Varying a helical minibinder against a mannose-6-phosphate isomerase domain protein

The target is a mannose-6-phosphate isomerase type II C-terminal domain-containing protein, possibly a single domain of it. Its sequence is: MSDQKKEIFDSVAQRLKIEGFNVVNRDETRPWGGFFVIDEEQAQQFANVYFDKLNVDDLKISGKLSPKILIVAPNTRLSWQYHHRRAEIWRVVNGTVGVSTSDTDEQGPVQQLAPGQTIKLKQGERHRLIGLDDWGIVSEIWQHTDPENPSDENDIVRVQDDFGR

The site lies mostly on helices, with a few strand and loop residues alongside, and it mixes charged, polar and hydrophobic side chains. Facing it is a 69-residue minibinder, which starts as: MDEVEKIIEEFSELTEIIEKNWDEEPAERLLELFEEMYEIYKEKESLRKIFNDLWAVFMRIVLKYQRKQ

Predicted starting complex, target first:
Amino acid sequence: MSDQKKEIFDSVAQRLKIEGFNVVNRDETRPWGGFFVIDEEQAQQFANVYFDKLNVDDLKISGKLSPKILIVAPNTRLSWQYHHRRAEIWRVVNGTVGVSTSDTDEQGPVQQLAPGQTIKLKQGERHRLIGLDDWGIVSEIWQHTDPENPSDENDIVRVQDDFGR
Amino acid sequence: MDEVEKIIEEFSELTEIIEKNWDEEPAERLLELFEEMYEIYKEKESLRKIFNDLWAVFMRIVLKYQRKQ
């Protein structure tokens, strides 16, 4: 896993560099994988490349979009979680991933998303990204719902977590 | 489009080479082809799917050879 993880992250970093994106933060240490954070000033460029040319002014609920690329390892899953101050939109870049959602703490059925497919995750909606047979690469934007207190990485309630966090 | 067809053809030839035996030189050439394709893609956004499809093939090859190591 660590050798494959390094290669996947390096390959995604190379792609982002080719596309001219400024990566402002990078986390390869998550037990499920990790992510790249893209410069907010490039949000429209990010949407053009990773989300069907959506106008960022139409996507924003408030302020910013916090664009990211998520990488999830095979046979691994993120926490069953929700957020108080954001909604999220995911689009699969590479690989097939699983997603479970629910309006309650009880996990719903897993749906599979293939490259090019999108899912919208509401504020407060429980959700979990699931790595299936191969590494999954997912583009993500946040739709911040509280203009006075934008969401951040600490805006997370983990209902269940395989890694004890 | 003639440029895109040439890129796809060279990409296919290089992927056949590295699917048999990973080699740094053809892999580096594939990255150069991605740069060339992106310059075309940013001018003609209808080609985004082709760029993403080529990237998916590259990623599959990378994973195949890391798994076999």

All structures and binding effects described here are computed predictions, and none is a laboratory measurement. Each step mutates the template, meaning the best binder design so far.

Step 1 is p.Arg67Lys, on the binder's third helix, where Arg67 forms a salt bridge with target Asp134. Is the mutation likely to harm binding?

Prediction: No, it is likely neutral, and the template stays. Lys67 only grazes target Gln4, while binder Tyr41 and Leu63 pick up contacts. The salt bridge may be dispensable, or those contacts may offset its loss.

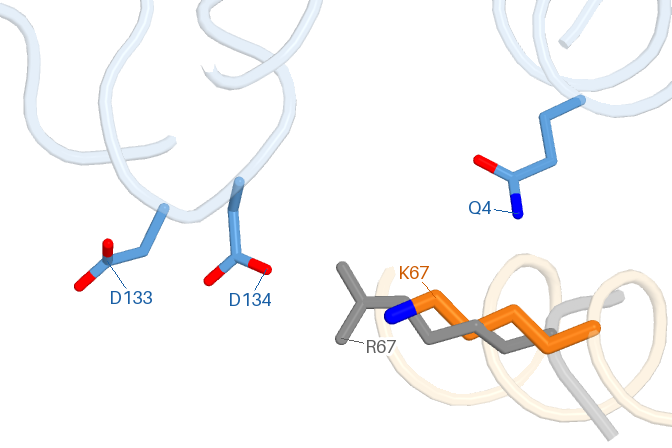
The p.Arg67Lys site, with the old side chain gray, the new one orange, and target Gln4, Asp133 and Asp134 blue. These views use one predicted model apiece and draw its polar contacts as dashes; the text goes by what most predictions agree on, which may be fewer bonds.

Step 2 is p.Phe34Leu, on the second helix, where Phe34 lightly brushes target Ile18. Is this variant likely to gain or lose affinity?

Prediction: It is likely to gain affinity, and it becomes the template. Leu34 makes the same light contact, but binder Trp55 now rests against target Val12 and Ile137. The smaller side chain may help indirectly, by changing how the helices settle.

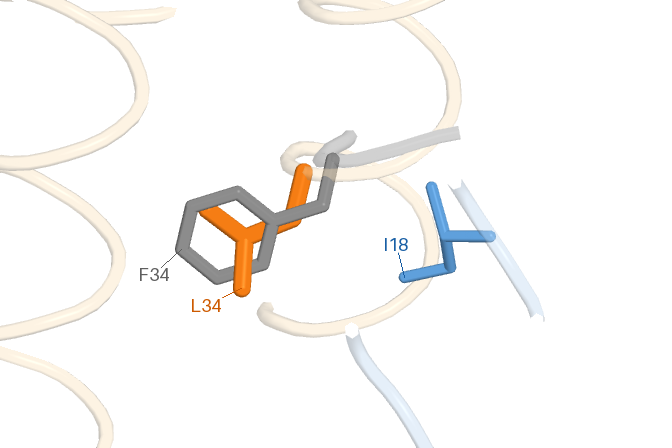
The p.Phe34Leu site beside target Ile18.

Step 3 pairs p.Asn52Asp with p.Trp55Asp on the third helix. Asn52 hydrogen-bonds to target Arg15, and Trp55 lies against target Val12, Arg15, Asn94 and Ile137. Would this be a stronger or a weaker candidate?

Prediction: Far weaker, it seems, and neither mutation is kept. No reliable bound arrangement emerges. Putting a charge against partly hydrophobic surface is probably costly, though this step cannot separate the two mutations.

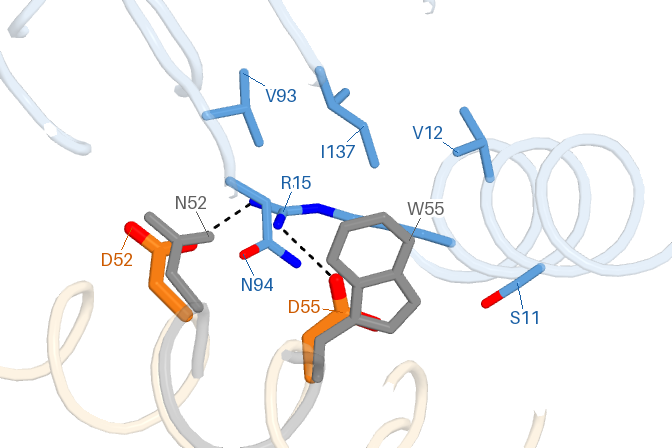
The p.Asn52Asp and p.Trp55Asp sites with target Val12, Arg15, Asn94 and Ile137.

Step 4 is p.Ile18Leu, on the first helix. The binder's own Ile18 has no consistent contact with the target. Could the swap cost some grip?

Prediction: No, the modelled grip stays as before, and so does the template. Leu18 also stays clear of the target, so an exchange of similar hydrophobic residues plausibly matters little, despite added contacts at binder Arg48 and Met59.

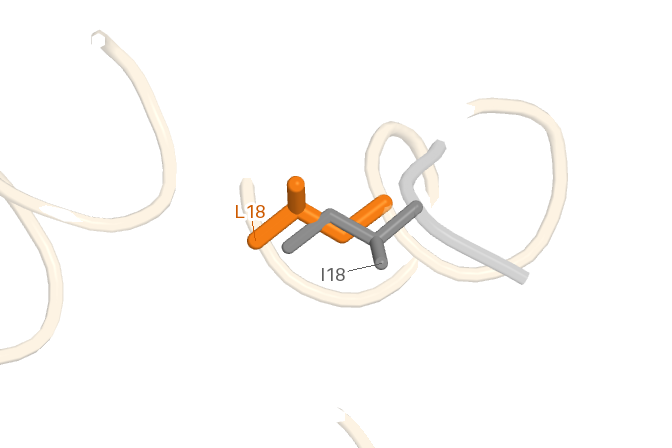
The p.Ile18Leu site, with no target residue near enough to draw.

Step 5 is p.Trp55Met, which replaces the ring lying against target Val12, Arg15, Asn94 and Ile137. Is it likely to be harmful?

Prediction: Yes, likely very harmful, so Trp55 stays. The binder can no longer be placed with confidence. Hydrophobicity alone seems insufficient here: a flexible methionine lacks the broad, flat face that tryptophan can offer an arginine and its neighbours.

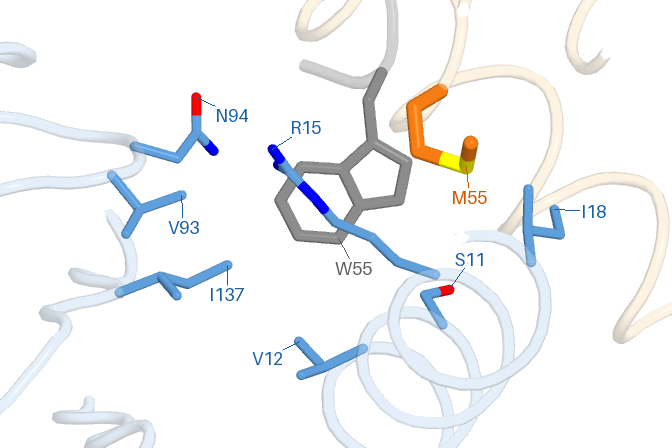
The p.Trp55Met site with target Val12, Arg15, Ile18, Asn94 and Ile137.

Step 6 is p.Asn52Ser, shortening the side chain that hydrogen-bonds to target Arg15. Is affinity likely to rise or fall?

Prediction: It is likely to fall, and Asn52 stays. Ser52 still bonds to Arg15, while binder Trp55 trades target Val12 and Ile137 for Gln14. Making that bond with a shorter reach may pull the helix into a less favorable position.

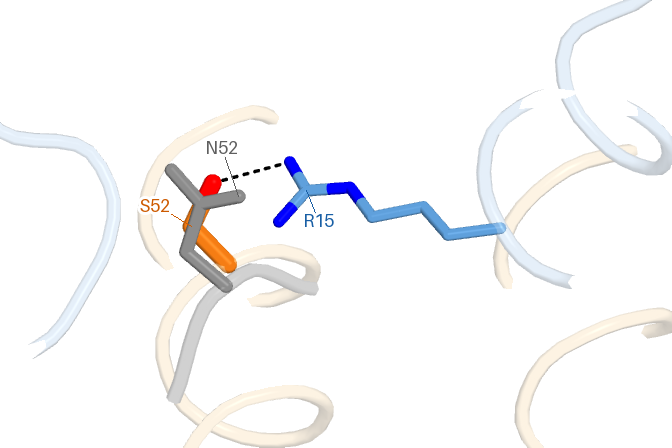
The p.Asn52Ser site beside target Arg15.

Step 7 is p.Tyr38Phe, removing the hydroxyl from a second-helix ring that sits against target Ile18 and Glu19. Would the variant be a stronger or a weaker candidate?

Prediction: Neither; it seems equivalent, and the template is unchanged. Phe38 covers the same residues, which suggests that the ring matters more than its hydroxyl.

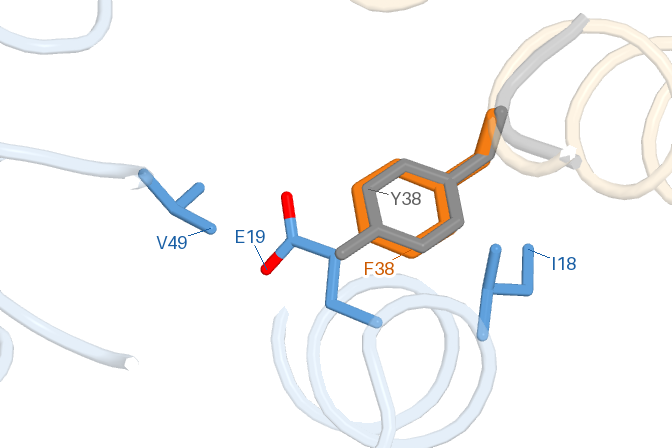
The p.Tyr38Phe site with target Ile18, Glu19 and Val49.

Step 8 combines p.Tyr38Arg with p.Met59Lys. Tyr38 meets target Ile18 and Glu19, and Met59, on the third helix, meets target Ser11. Could the pair loosen the binder's grip?

Prediction: Yes, the computed grip loosens greatly, and both mutations are dropped. There is no trustworthy complex to inspect. Charged groups may be poorly tolerated where uncharged side chains had been packing, but either mutation could be responsible.

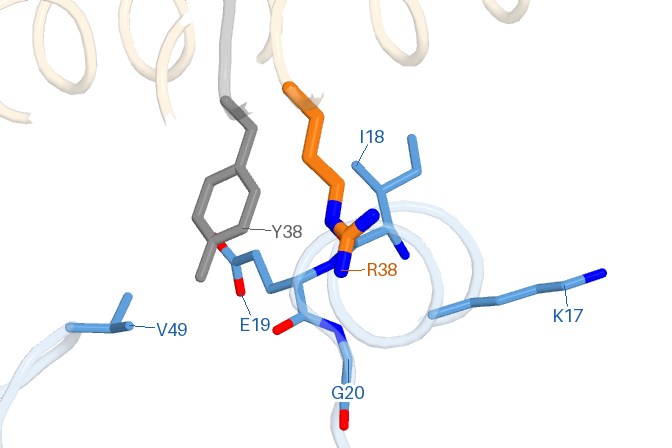
The p.Tyr38Arg site with target Lys17, Ile18, Glu19 and Val49.

Step 9 is p.Glu45Gln, early in the third helix. Glu45 leans on target Lys53 but also sits near the like charge of target Asp52. Is neutralizing it likely to harm binding?

Prediction: No, the effect is likely neutral, and Glu45 stays. Gln45 just reaches target Asn48, and binder Arg48 adds hydrogen bonds to the target backbone at Val49 and Phe51. Losing an attraction and a repulsion together may roughly cancel.

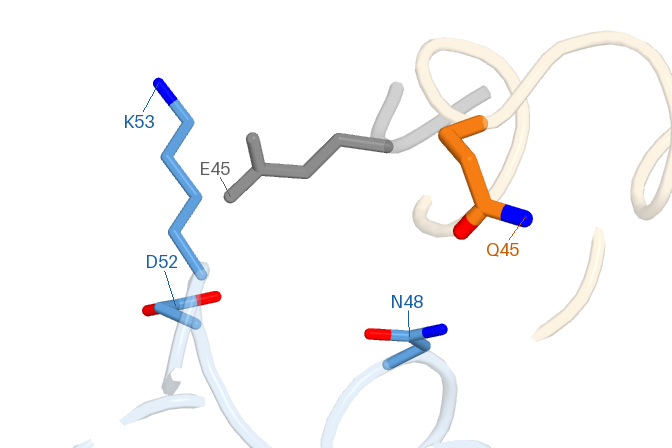
The p.Glu45Gln site with target Asn48, Asp52 and Lys53.

Step 10 is p.Glu45Pro, replacing the same glutamate near target Asp52 and Lys53. Is this variant likely to gain or lose affinity?

Prediction: Likely neither; affinity probably holds, and the template stands. Pro45 makes no lasting target contact, and binder Arg48 gains the same backbone bonds. Proline often disrupts helices, but it is probably tolerated this near the start of one.

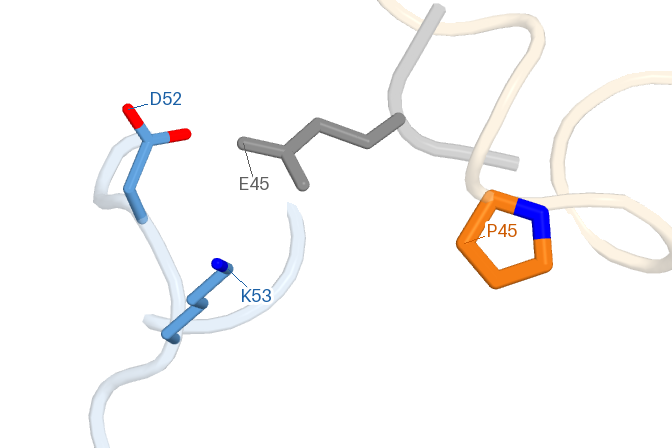
The p.Glu45Pro site with target Asp52 and Lys53.

Step 11 is p.Phe51Tyr, on the third helix, where the binder's Phe51 rests against target Arg15. Would adding a hydroxyl make a stronger or a weaker candidate?

Prediction: Much stronger, it seems, and this becomes the template. Tyr51 hydrogen-bonds to target Glu19, whose carboxylate is a natural acceptor for the hydroxyl. That bond probably contributes, but its surroundings also shift. Binder Trp55 trades target Val12 and Ile137 for Ile18, Met59 reaches target Val12, Arg48 bonds to the backbone of target Val49, and Leu63 leaves target Ile8.

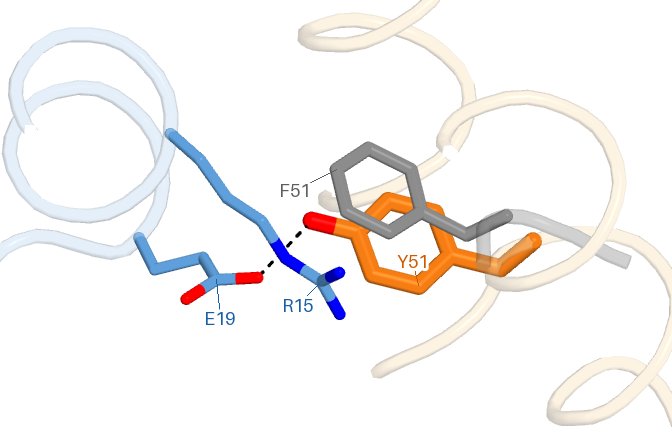
The p.Phe51Tyr site with target Arg15 and Glu19.

Step 12 is p.Arg67Asn. In this template, Arg67 only skims target Gln4. Could the mutation cost some grip?

Prediction: No, the expected grip is unchanged, and Arg67 stays. Asn67 hydrogen-bonds to Gln4, and binder Leu63 regains target Ile8. A bond so near the chain's end may gain little over bonding to water.

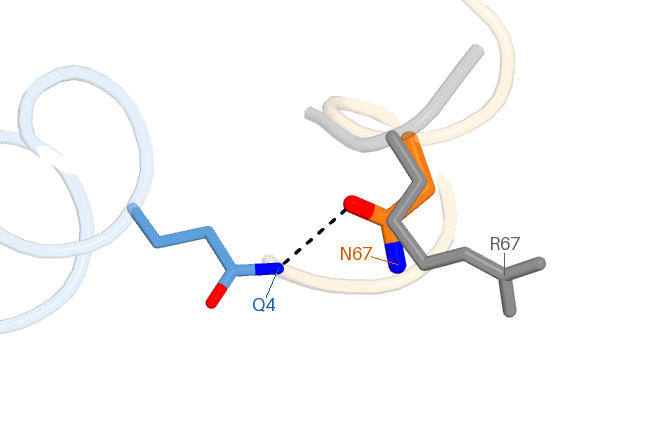
The p.Arg67Asn site beside target Gln4.

Step 13 joins p.Met59Ile and p.Gln66Ala on the third helix. Met59 contacts target Ser11, Val12 and Ile137, while Gln66 lies against target Glu7. Is the pair likely to be harmful?

Prediction: No, it is likely beneficial, and both mutations enter the template. Ile59 sits lightly by target Ile8, Ser11, Asn94 and Ile137. Ala66 nestles against target Asp3, Gln4 and Glu7, and binder Leu63 recovers target Ile8. A small, helix-favoring alanine may allow a closer approach, but neither mutation can be credited alone.

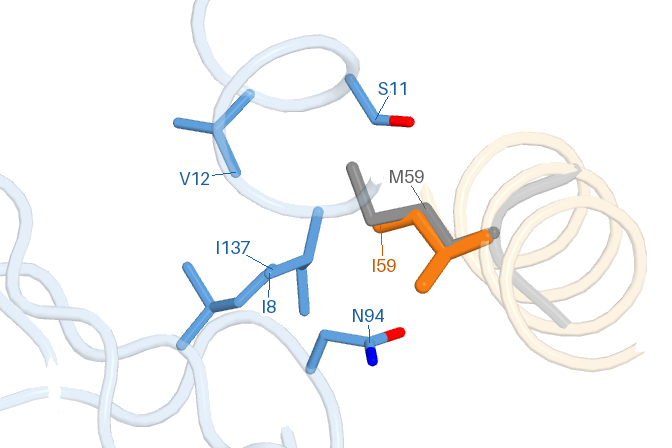
The p.Met59Ile site with target Ile8, Ser11, Val12, Asn94 and Ile137.

Step 14 is p.Ala56Thr, on the third helix, where Ala56 makes glancing contact with target Asn94. Is the variant likely to gain or lose affinity?

Prediction: Likely neither, so Ala56 stays. Thr56 touches Asn94 just as faintly, suggesting room for a slightly larger residue but little for it to engage.

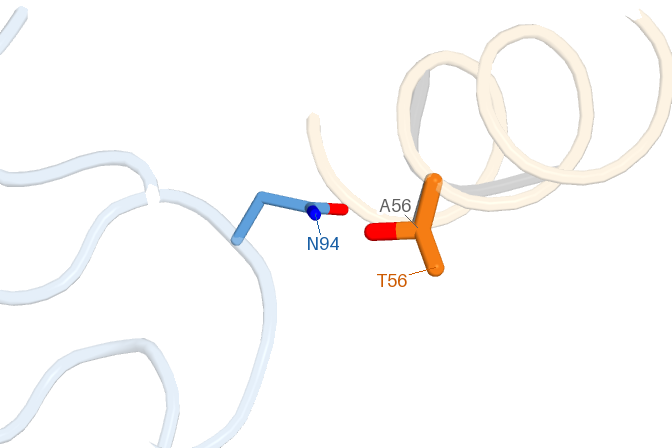
The p.Ala56Thr site beside target Asn94.

Step 15 combines p.Trp55Met with p.Ala56Lys. Trp55 now lies against target Arg15 and Ile18, and Ala56 grazes target Asn94. Would this candidate be stronger or weaker?

Prediction: Far weaker, it seems, and the template holds. Met55 keeps only Arg15, and Lys56 hardly engages Asn94. Binder Tyr51 adds packing against target Glu19, but Arg48 loses its salt bridge to target Asp52 and Ala66 loses target Asp3. Given step 5, removing tryptophan could explain the drop, while the lysine's share is unknown.

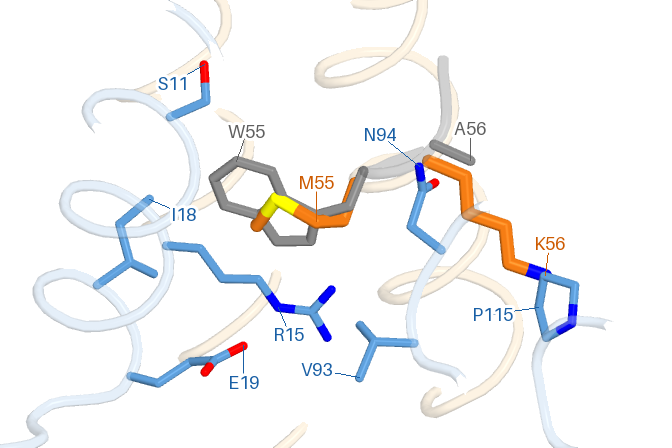
The p.Trp55Met and p.Ala56Lys sites with target Arg15, Ile18, Glu19 and Asn94.

Step 16 is p.Tyr51Gln, replacing the tyrosine that hydrogen-bonds to target Glu19. Could this cost the binder some grip?

Prediction: Yes, the modelled grip loosens sharply, and Tyr51 stays. Gln51 still bonds to Glu19, and binder Ile59 gains packing against target Ile8, so the contacts do not explain the loss. A rigid ring may fill the space and position the bond better than a flexible amide.

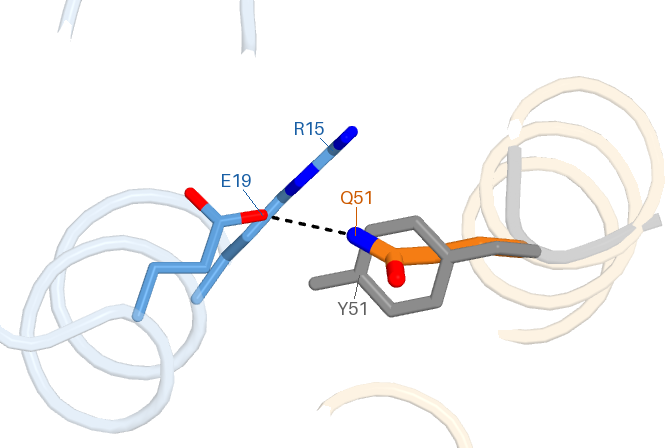
The p.Tyr51Gln site with target Arg15 and Glu19.

The best design overall carries p.Phe34Leu, p.Phe51Tyr, p.Met59Ile and p.Gln66Ala. It has a confidently modelled interface and is predicted to bind far better than the starting design. Its sequence is: MDEVEKIIEEFSELTEIIEKNWDEEPAERLLELLEEMYEIYKEKESLRKIYNDLWAVFIRIVLKYARKQ

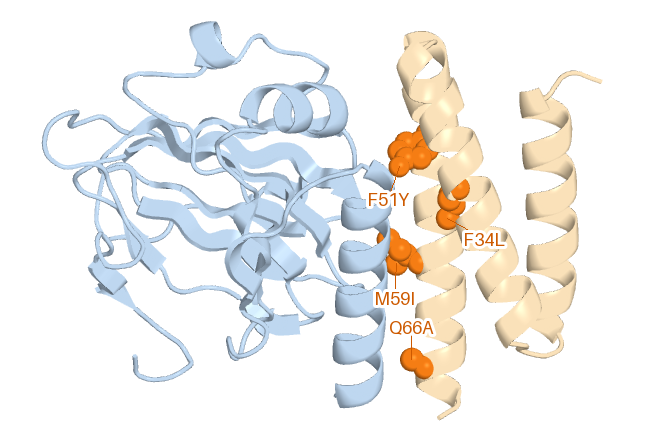
The final complex, with the target pale blue, the binder pale orange, and side chains that differ from the start as orange spheres.

The predictions favor a binder whose third helix engages target Arg15, Ile18 and Glu19. They prefer tryptophan at binder position 55 for broad packing, tyrosine at 51 to bond with Glu19, and asparagine over serine at 52 to bond with Arg15. On the second helix, leucine is favored over phenylalanine at 34, and either tyrosine or phenylalanine serves at 38. Binder Ile59 and Ala66 are favored as a pair. Binder Arg48, Val62 and Leu63 also contact the target, though no step tests them.

Binder positions 18, 45, 56 and 67 tolerate the single mutations tried, without predicted gain. The predictions argue against removing the ring at 51 or 55, and against the paired charges tried at 52 and 55 or at 38 and 59. They also favor keeping the shape behind a hydrogen bond, since Ser52 and Gln51 both retain their partners and still lose predicted affinity.